# Design review: a minibinder for a glutathione S-transferase family protein

Target, from Pseudomonadota: MTIKLHVFPLSPRAFKVLFAAHQIGVPYEMVFVNFATGATQTPAYGELNPNRRMPVLEDGDYRLWESNAIVQYLAALRPESGYLPADLKERMTAIKWQFWESAHWDPAAAIFMFERVVKKLFNRGPADEGEIKRGNELMARLGPVLDGQLAKTRYVGSDRMTVADLSIASTLASAEDAQMPIGEYRHIQRWITEMKALPAWAKTVAMQKPPG

Starting binder, 94 residues: MMTLEEFIEEVLKEAKKLKEKYENSDLSDEQKYIILSPLTGVENILKILKKSPDAKFDEVQQIKDFLKDFEELLDKDVEEGVKLAEDIYDEWRR

The two are predicted to dock like this:
């Protein structure tokens, strides 16, 4: 039975779960969630995810929301892949960075995505200077944390790629369009260049055409 | 027989016509701003789908159906249409 991924293709969180499926090698069927039409506002979608967000993973009767949980689920379907390590300390290091991404990194990256990409899509005026300033302050604190880790290890917290890399790299798929202030972090730049060179990255990009 | 690209162009024209309808309406400037936003979003998504090798007829049909339903809702109950427009936009913030 094929896993279904309920996504809107242009979403960064859609990129995350699609990229993870491609890189880990889990077959799936994409189910299009049409955000433009209010698809998440229906009672049926509320039963799929009470938060009315995407992505959602469907595996038979099983429904899973939270993009980082979905990435872990996909990795656990292929335990030999090592993206979710079997060793306790290695696994918890990867999971720690996934929590860091959700709790700290994504909210900072999302400011730039919303103010510079989403507002343009919906003609909601120019970027709010106060929000950009807040985003810059957050990235000034968080960038050194990620860059400092990547100075020590080839990947995030490890010399092998894990779910941490899949989750965090995906937030940078639209970094140029969003003008995220990460250009000065040389270890992040080395690492994201390596991640973008993966065949799975190109495959995922081909499925999602970011707005110009 | 209509190609997907021709269908997308048809739905783009429908979206533009609907924007003109409400832009020229007697709604407040704030209501117009809110209502026109998802219609602009639809136009931009259709332009992206037009360039996408993975675009499907069903995805475009869903957008066409939304435009009809949104117009009917706005004409029947503008406050509910404004609420729906804001809910659509707010989904992107999340």
């Amino acid at each position: 039975m094929t896993i279904k991924l309920h996504v809107f293709p242009l979403s960064p969180r859609a990129f995350k779960v699609l990229f993870a499926a491609h890189q880990i090698g889990v077959p799936y069927e994409m189910v299009f969630v049409n955000f433009a039409t209010g698809a998440t506002q229906t009672p049926a979608y509320g039963e799929l995810n009470p938060n009315r967000r995407m992505p959602v993973l469907e595996d038979g009767d099983y429904r899973l929301w939270e993009s980082n949980a979905i990435v872990q689920y996909l990795a656990a379907l292929r335990p030999e892949s090592g993206y979710l390590p079997a060793d306790l300390k290695e696994r918890m290091t990867a999971i720690k960075w996934q929590f860091w991404e959700s709790a700290h990194w994504d909210p900072a990256a999302a400011i730039f995505m919303f103010e510079r990409v989403v507002k343009k899509l919906f003609n909601r005026g120019p970027a709010d200077e106060g929000e950009i300033k807040r985003g810059n302050e957050l990235m000034a604190r968080l960038g050194p944390v990620l860059d400092g880790q990547l100075a020590k290890t080839r990947y995030v917290g490890s010399d092998r790629m894990t779910v941490a890399d899949l989750s965090i790299a995906s937030t940078l798929a639209s970094a140029e369009d969003a003008q995220m202030p990460i250009g000065e972090y040389r270890h992040i730049q080395r690492w994201i260049t390596e991640m973008k060179a993966l065949p799975a990255w190109a495959k995922t990009v081909a499925m999602q055409k970011p707005p110009g | 027989m209509m190609t997907l690209e021709e269908f997308i162009e048809e739905v783009l024209k429908e979206a533009k016509k609907l924007k003109e309808k409400y832009e020229n309406s007697d709604l407040s400037d704030e209501q117009k701003y809110i209502i026109l936003s998802p219609l602009t979003g639809v136009e931009n998504i259709l332009k992206i789908l037009k360039k996408s090798p993975d675009a499907k007829f069903d995805e475009v049909q869903q957008i066409k159906d939304f435009l009809k339903d949104f117009e009917e809702l706005l004409d029947k109950d503008v406050e509910e249409g404004v609420k729906l427009a804001e809910d659509i936009y707010d989904e992107w913030r999340r």

The binder faces the target mainly with helices 2 and 4. The site includes the target's Phe8 and Leu10, a stretch from Phe32 to Gln41, and a helix and loop from Phe114 to Arg124.

All structures and outcomes here come from computation, not experiment. Each candidate is compared with the baseline, the best design up to that point.

## 1. Position 42, helix 2

Glutamine in place of Val42 is predicted to stabilize binding. Valine only grazes the target's Ala36, whereas the longer amide hydrogen-bonds to that residue's backbone and to Asn34, which probably explains the gain. The binder's Trp92 also picks up target Phe114. This candidate becomes the baseline.

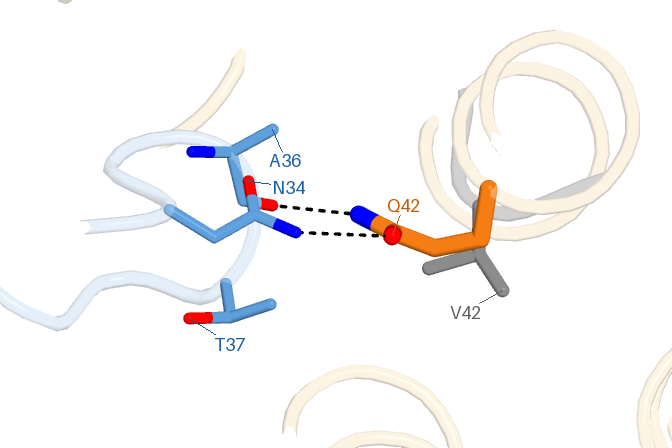
Glutamine (orange) in place of Val42 (gray), with target Asn34, Ala36 and Thr37 (blue). The close-ups each come from a single predicted structure, whose polar contacts are dashed; the text goes by what most predictions agree on, which may be fewer bonds.

## 2. Position 94, C-terminus

With leucine in place of Arg94, the candidate and the baseline are predicted to bind about equally. Arginine lies against target Arg53 and hydrogen-bonds to it through its own backbone, while leucine just brushes Arg13 and Arg53. Relief from like-charge repulsion may offset the lost contacts. Arg94 stays.

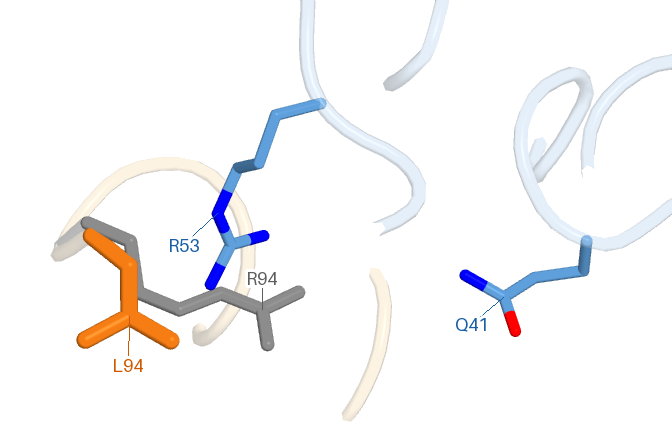
Leucine in place of Arg94, with target Gln41 and Arg53.

## 3. Position 44, helix 2

Glutamate in place of Asn44 is a predicted setback. Both rest against target Leu121, but only asparagine hydrogen-bonds to its backbone. A carboxylate cannot donate a hydrogen bond to a backbone carbonyl, which may be the cost. The binder's Trp92 also loses target Phe114. Asn44 stays.

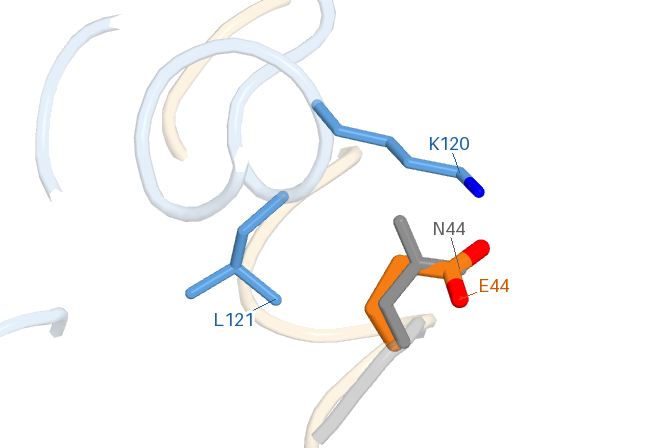
Glutamate in place of Asn44, with target Lys120 and Leu121.

## 4. Position 40, helix 2

Given serine in place of Thr40, the binder will likely bind much as before. Contact with target Asn123 thins, while the binder's Glu91 gains a backbone hydrogen bond to target Arg53. Threonine's methyl group seems to matter little, and the baseline stands.

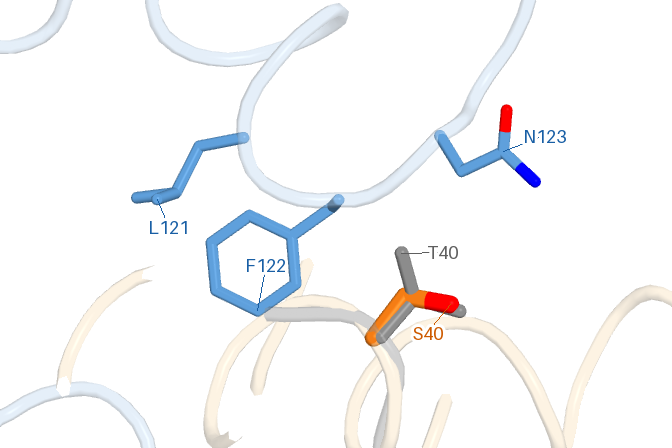
Serine in place of binder Thr40, with target Leu121, Phe122 and Asn123.

## 5. Position 92, helix 4

With alanine in place of Trp92, predicted binding rises. Tryptophan touches the target's Phe8, Phe35, Phe114, Val118, Leu121 and Phe122. Alanine keeps Phe35, and the binder's Glu91 settles against target Thr40. The contacts do not explain the gain, though the large ring may crowd this hydrophobic pocket. Ala92 joins the baseline.

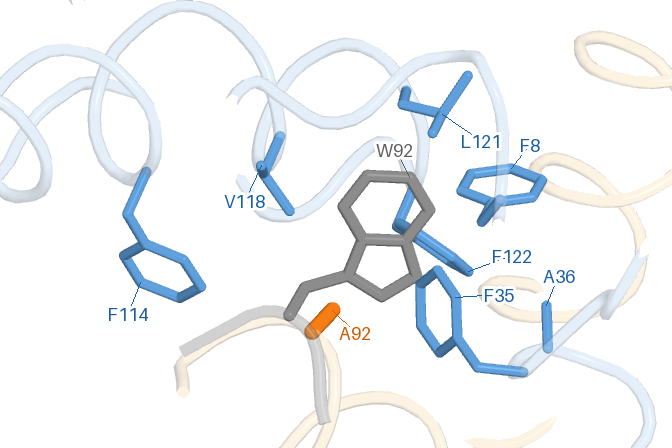
Alanine in place of Trp92, with target residues including Phe8, Phe35, Phe114 and Phe122.

## 6. Position 42, helix 2

With histidine in place of Gln42, engagement with the target likely remains steady. Histidine keeps the hydrogen bond to target Asn34 and leans on Ala36 instead of bonding to its backbone. The binder's Leu49 loses target Phe32. The shared bond to Asn34 may be what counts. Gln42 stays.

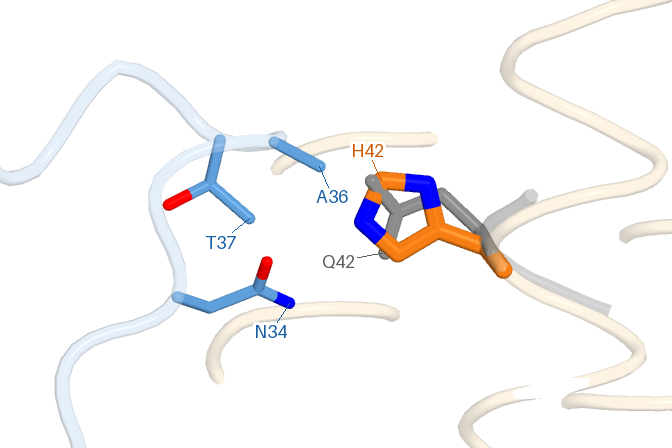
Histidine in place of Gln42, with target Asn34, Ala36 and Thr37.

## 7. Position 44, helix 2

Valine in place of Asn44 is predicted to destabilize binding severely. It loses both the hydrogen bond and the packing with target Leu121, and only skims Leu10 and Pro210. Contacts shift elsewhere too: binder Ile45 gains target Phe32, but binder Gln42 loses its bond to target Ala36. As with glutamate, the missing amide seems responsible. Asn44 stays.

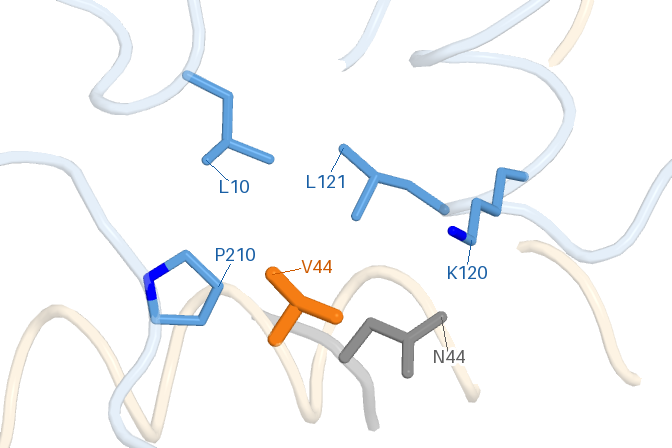
Valine in place of Asn44, with target Leu10, Lys120, Leu121 and Pro210.

## 8. Positions 41 and 59, helices 2 and 3

With alanine in place of Gly41 and tyrosine in place of Glu59, the candidate is predicted to bind tighter than the baseline. Alanine's methyl meets target Leu121 and Phe122, which glycine hardly reaches. Tyrosine keeps glutamate's contact with target Phe32 and adds Met30. Both extend nonpolar packing, so either or both could account for the gain. The pair enters the baseline.

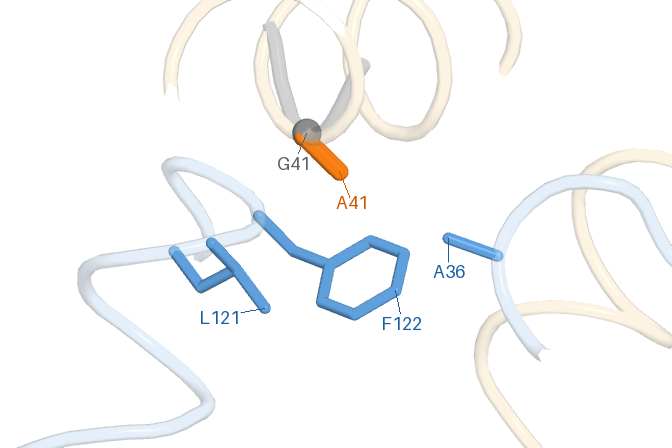
Alanine in place of Gly41, with target Ala36, Leu121 and Phe122.

## 9. Position 89, helix 4

Glutamate in place of Tyr89 is a major predicted setback. Tyrosine lies against target Phe114, Phe122 and Arg124. Glutamate forms a salt bridge with Arg124 but gives up both phenylalanines, and binder Ala41 loses target Leu121. The charge pair apparently cannot replace the aromatic packing. Tyr89 stays.

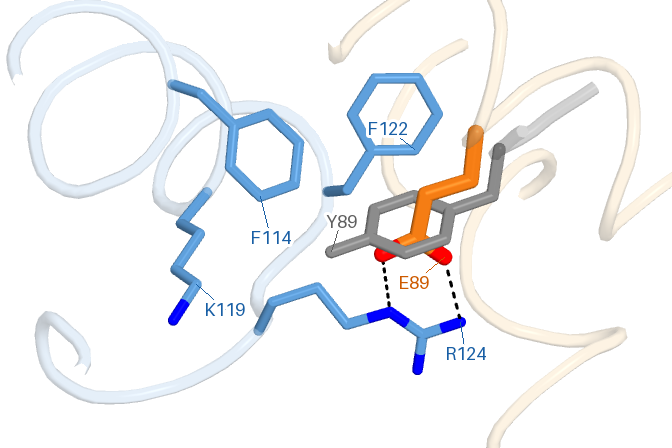
Glutamate in place of Tyr89, with target Phe114, Lys119, Phe122 and Arg124.

## 10. Position 66, helix 3

Given leucine in place of Phe66, the binder will likely bind far worse. Both side chains touch target Thr37, so the contacts leave the drop unexplained. The ring may help support the binder's own helices. Phe66 stays.

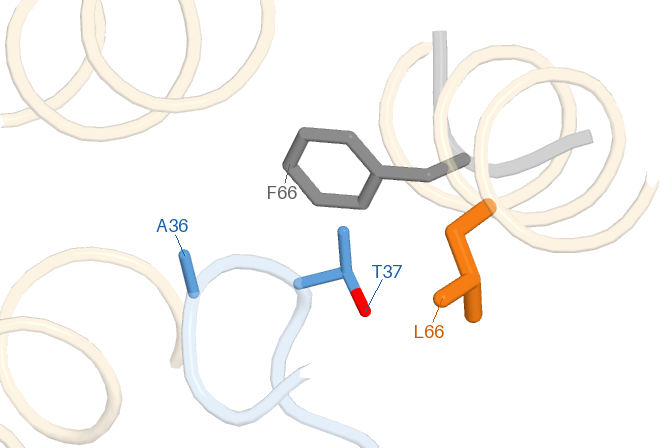
Leucine in place of Phe66, with target Ala36 and Thr37.

## 11. Position 37, helix 2

With tryptophan in place of Ser37, predicted binding falls sharply. Serine hydrogen-bonds to target Arg124 and the backbone of Phe122, whereas tryptophan merely rests on Arg124. The binder's Tyr33 and Ala41 also lose their hold on target Arg124 and Leu121, respectively, suggesting that the bulk pries the surfaces apart. Ser37 stays.

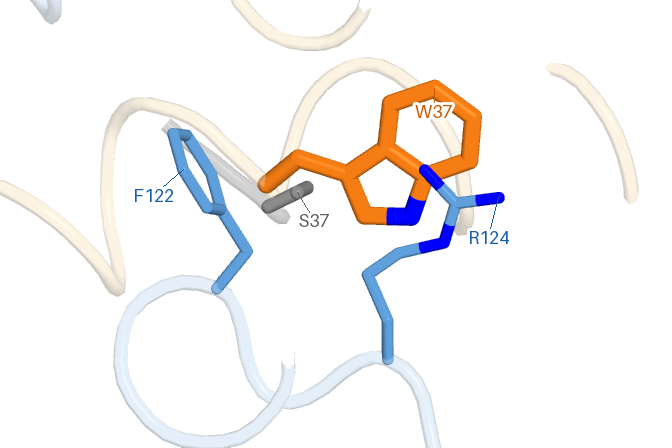
Tryptophan in place of Ser37, with target Phe122 and Arg124.

## 12. Position 88, helix 4

With phenylalanine in place of Ile88, engagement likely fades. Both contact target Ala36, Thr37 and Gly38, but only isoleucine also reaches Phe122. Its branched shape seems to fit between these two target segments better than a flat ring. Ile88 stays.

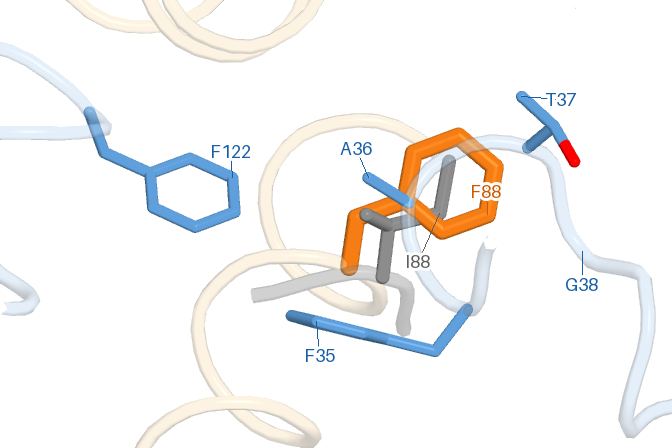
Phenylalanine in place of Ile88, with target Phe35 to Gly38 and Phe122.

## 13. Position 40, helix 2

Leucine in place of the binder's Thr40 is predicted to destabilize binding. Contact with target Asn123 persists, so no lost contact explains this. Since serine is tolerated, a small hydroxyl side chain may suit this polar neighbor better than a larger hydrocarbon. Threonine stays.

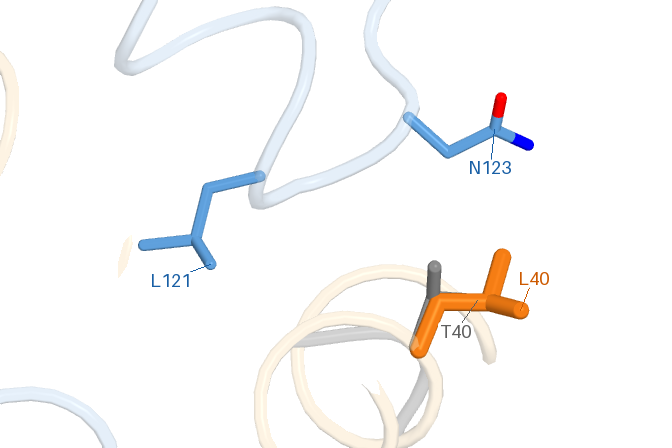
Leucine in place of binder Thr40, with target Leu121 and Asn123.

## 14. Position 52, loop after helix 2

With alanine in place of Ser52, the candidate is expected to bind about as well as the baseline. Serine grazes target Met207 and Pro210, and alanine grazes Gln208, so little appears to be at stake. Ser52 stays.

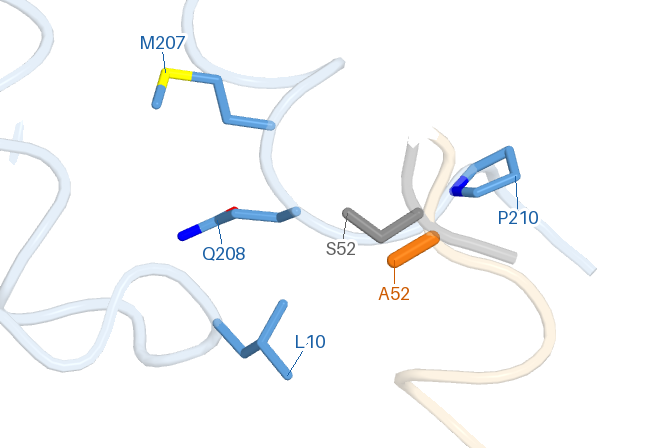
Alanine in place of Ser52, with target Leu10, Met207, Gln208 and Pro210.

## 15. Positions 37 and 86, helices 2 and 4

Tyrosine in place of Ser37, with leucine in place of Glu86, is a large predicted setback. Tyrosine still hydrogen-bonds to target Arg124 but loses the Phe122 backbone. Leucine forfeits glutamate's salt bridge to Arg124 and finds no lasting partner. The binder's Tyr33, Thr40 and Ala41 also lose contacts. This resembles the disruption from tryptophan at 37, but the two substitutions' effects cannot be separated. Neither is kept.

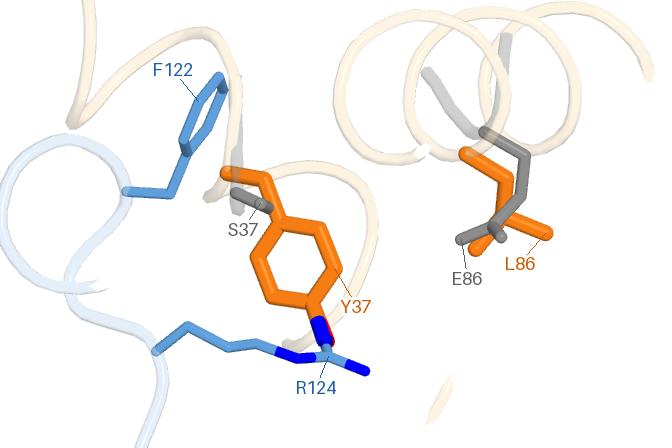
Tyrosine in place of Ser37 and leucine in place of Glu86, with target Phe122 and Arg124.

## 16. Positions 34 and 91, helices 2 and 4

Given valine in place of Ile34 and aspartate in place of Glu91, the binder will likely bind no differently. Position 34 stays at the fringe of target Arg124, and the shorter acid preserves the hydrogen bond to target Thr40. Binder Glu86 loses its salt bridge to Arg124, suggesting that this bridge is not essential. The baseline stands.

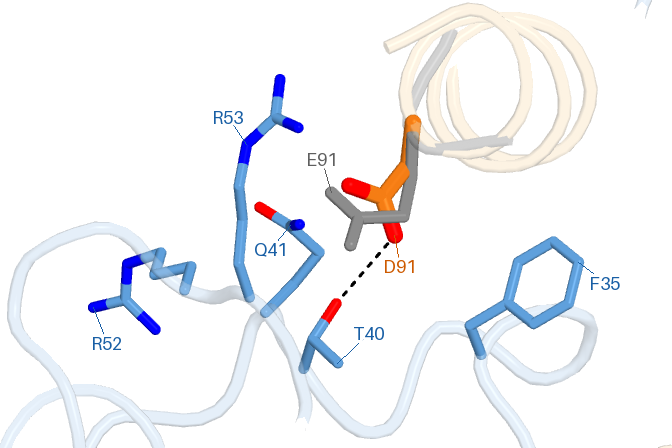
Aspartate in place of Glu91, with target residues including Thr40, Gln41 and Arg53.

## 17. Position 54, loop after helix 2

With threonine in place of Asp54, predicted binding stays level. Aspartate rests against target Met207 and threonine scarcely reaches it, so this contact probably contributes little. Asp54 stays.

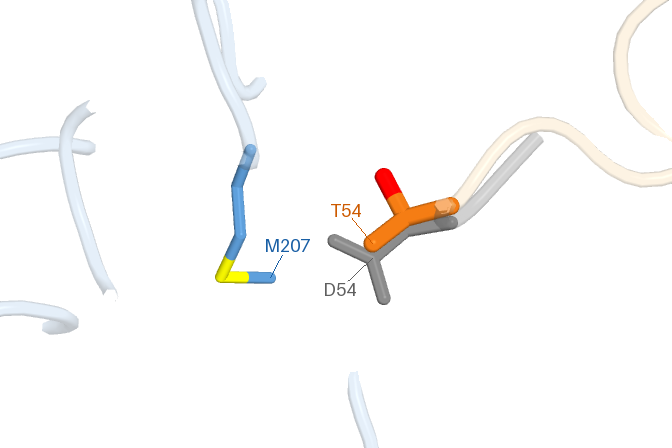
Threonine in place of Asp54, with target Met207.

## 18. Positions 51 and 54, helix 2 and the following loop

With arginine in place of Lys51 and asparagine in place of Asp54, engagement likely holds steady. Arginine, also long and basic, keeps lysine's contact with target Pro210. Asparagine makes only glancing contact with target Ala206 and Met207. Neither is kept.

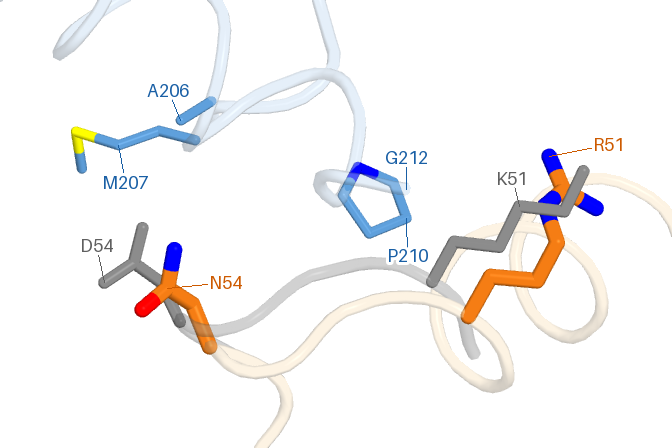
Arginine in place of Lys51 and asparagine in place of Asp54, with target Ala206, Met207, Pro210 and Gly212.

## The best design

Candidate 8 is the best overall, carrying Ala41, Gln42, Tyr59 and Ala92. It is predicted to bind far better than the starting design, and its interface is modelled with confidence.

Final binder: MMTLEEFIEEVLKEAKKLKEKYENSDLSDEQKYIILSPLTAQENILKILKKSPDAKFDYVQQIKDFLKDFEELLDKDVEEGVKLAEDIYDEARR

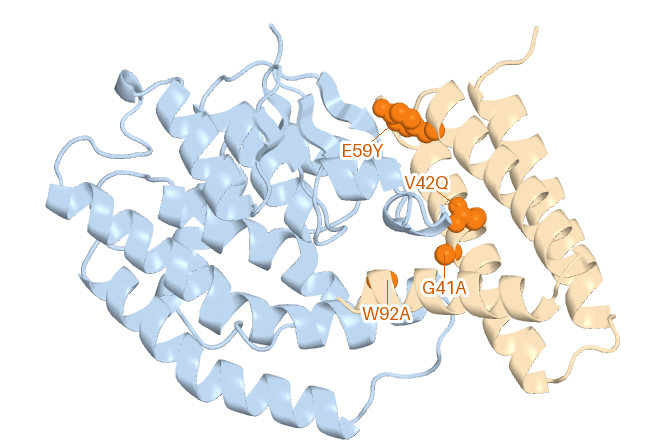
The final complex, with the target pale blue, the binder pale orange and side chains that differ from the start as orange spheres.

## What the target wants

Along target Leu121 to Arg124, the predictions favor compact polar side chains that hydrogen-bond to the backbone: serine at binder position 37 and asparagine at 44. Beside them, position 40 suits threonine or serine. Across the site, position 42 does best with a hydrogen-bonding partner for target Asn34, either glutamine or histidine.

The predictions also favor nonpolar groups of the right size: tyrosine at binder position 89 against target Phe114 and Phe122, isoleucine at 88, phenylalanine at 66, and alanine over tryptophan at 92. Ala41 and Tyr59 are supported only as a pair.

They argue against large rings at binder positions 37 and 88, leucine at 40 or 66, glutamate or valine at 44, and trading Tyr89 for a salt bridge. The substitutions tried at 34, 51, 52, 54, 91 and 94 leave predicted binding about unchanged.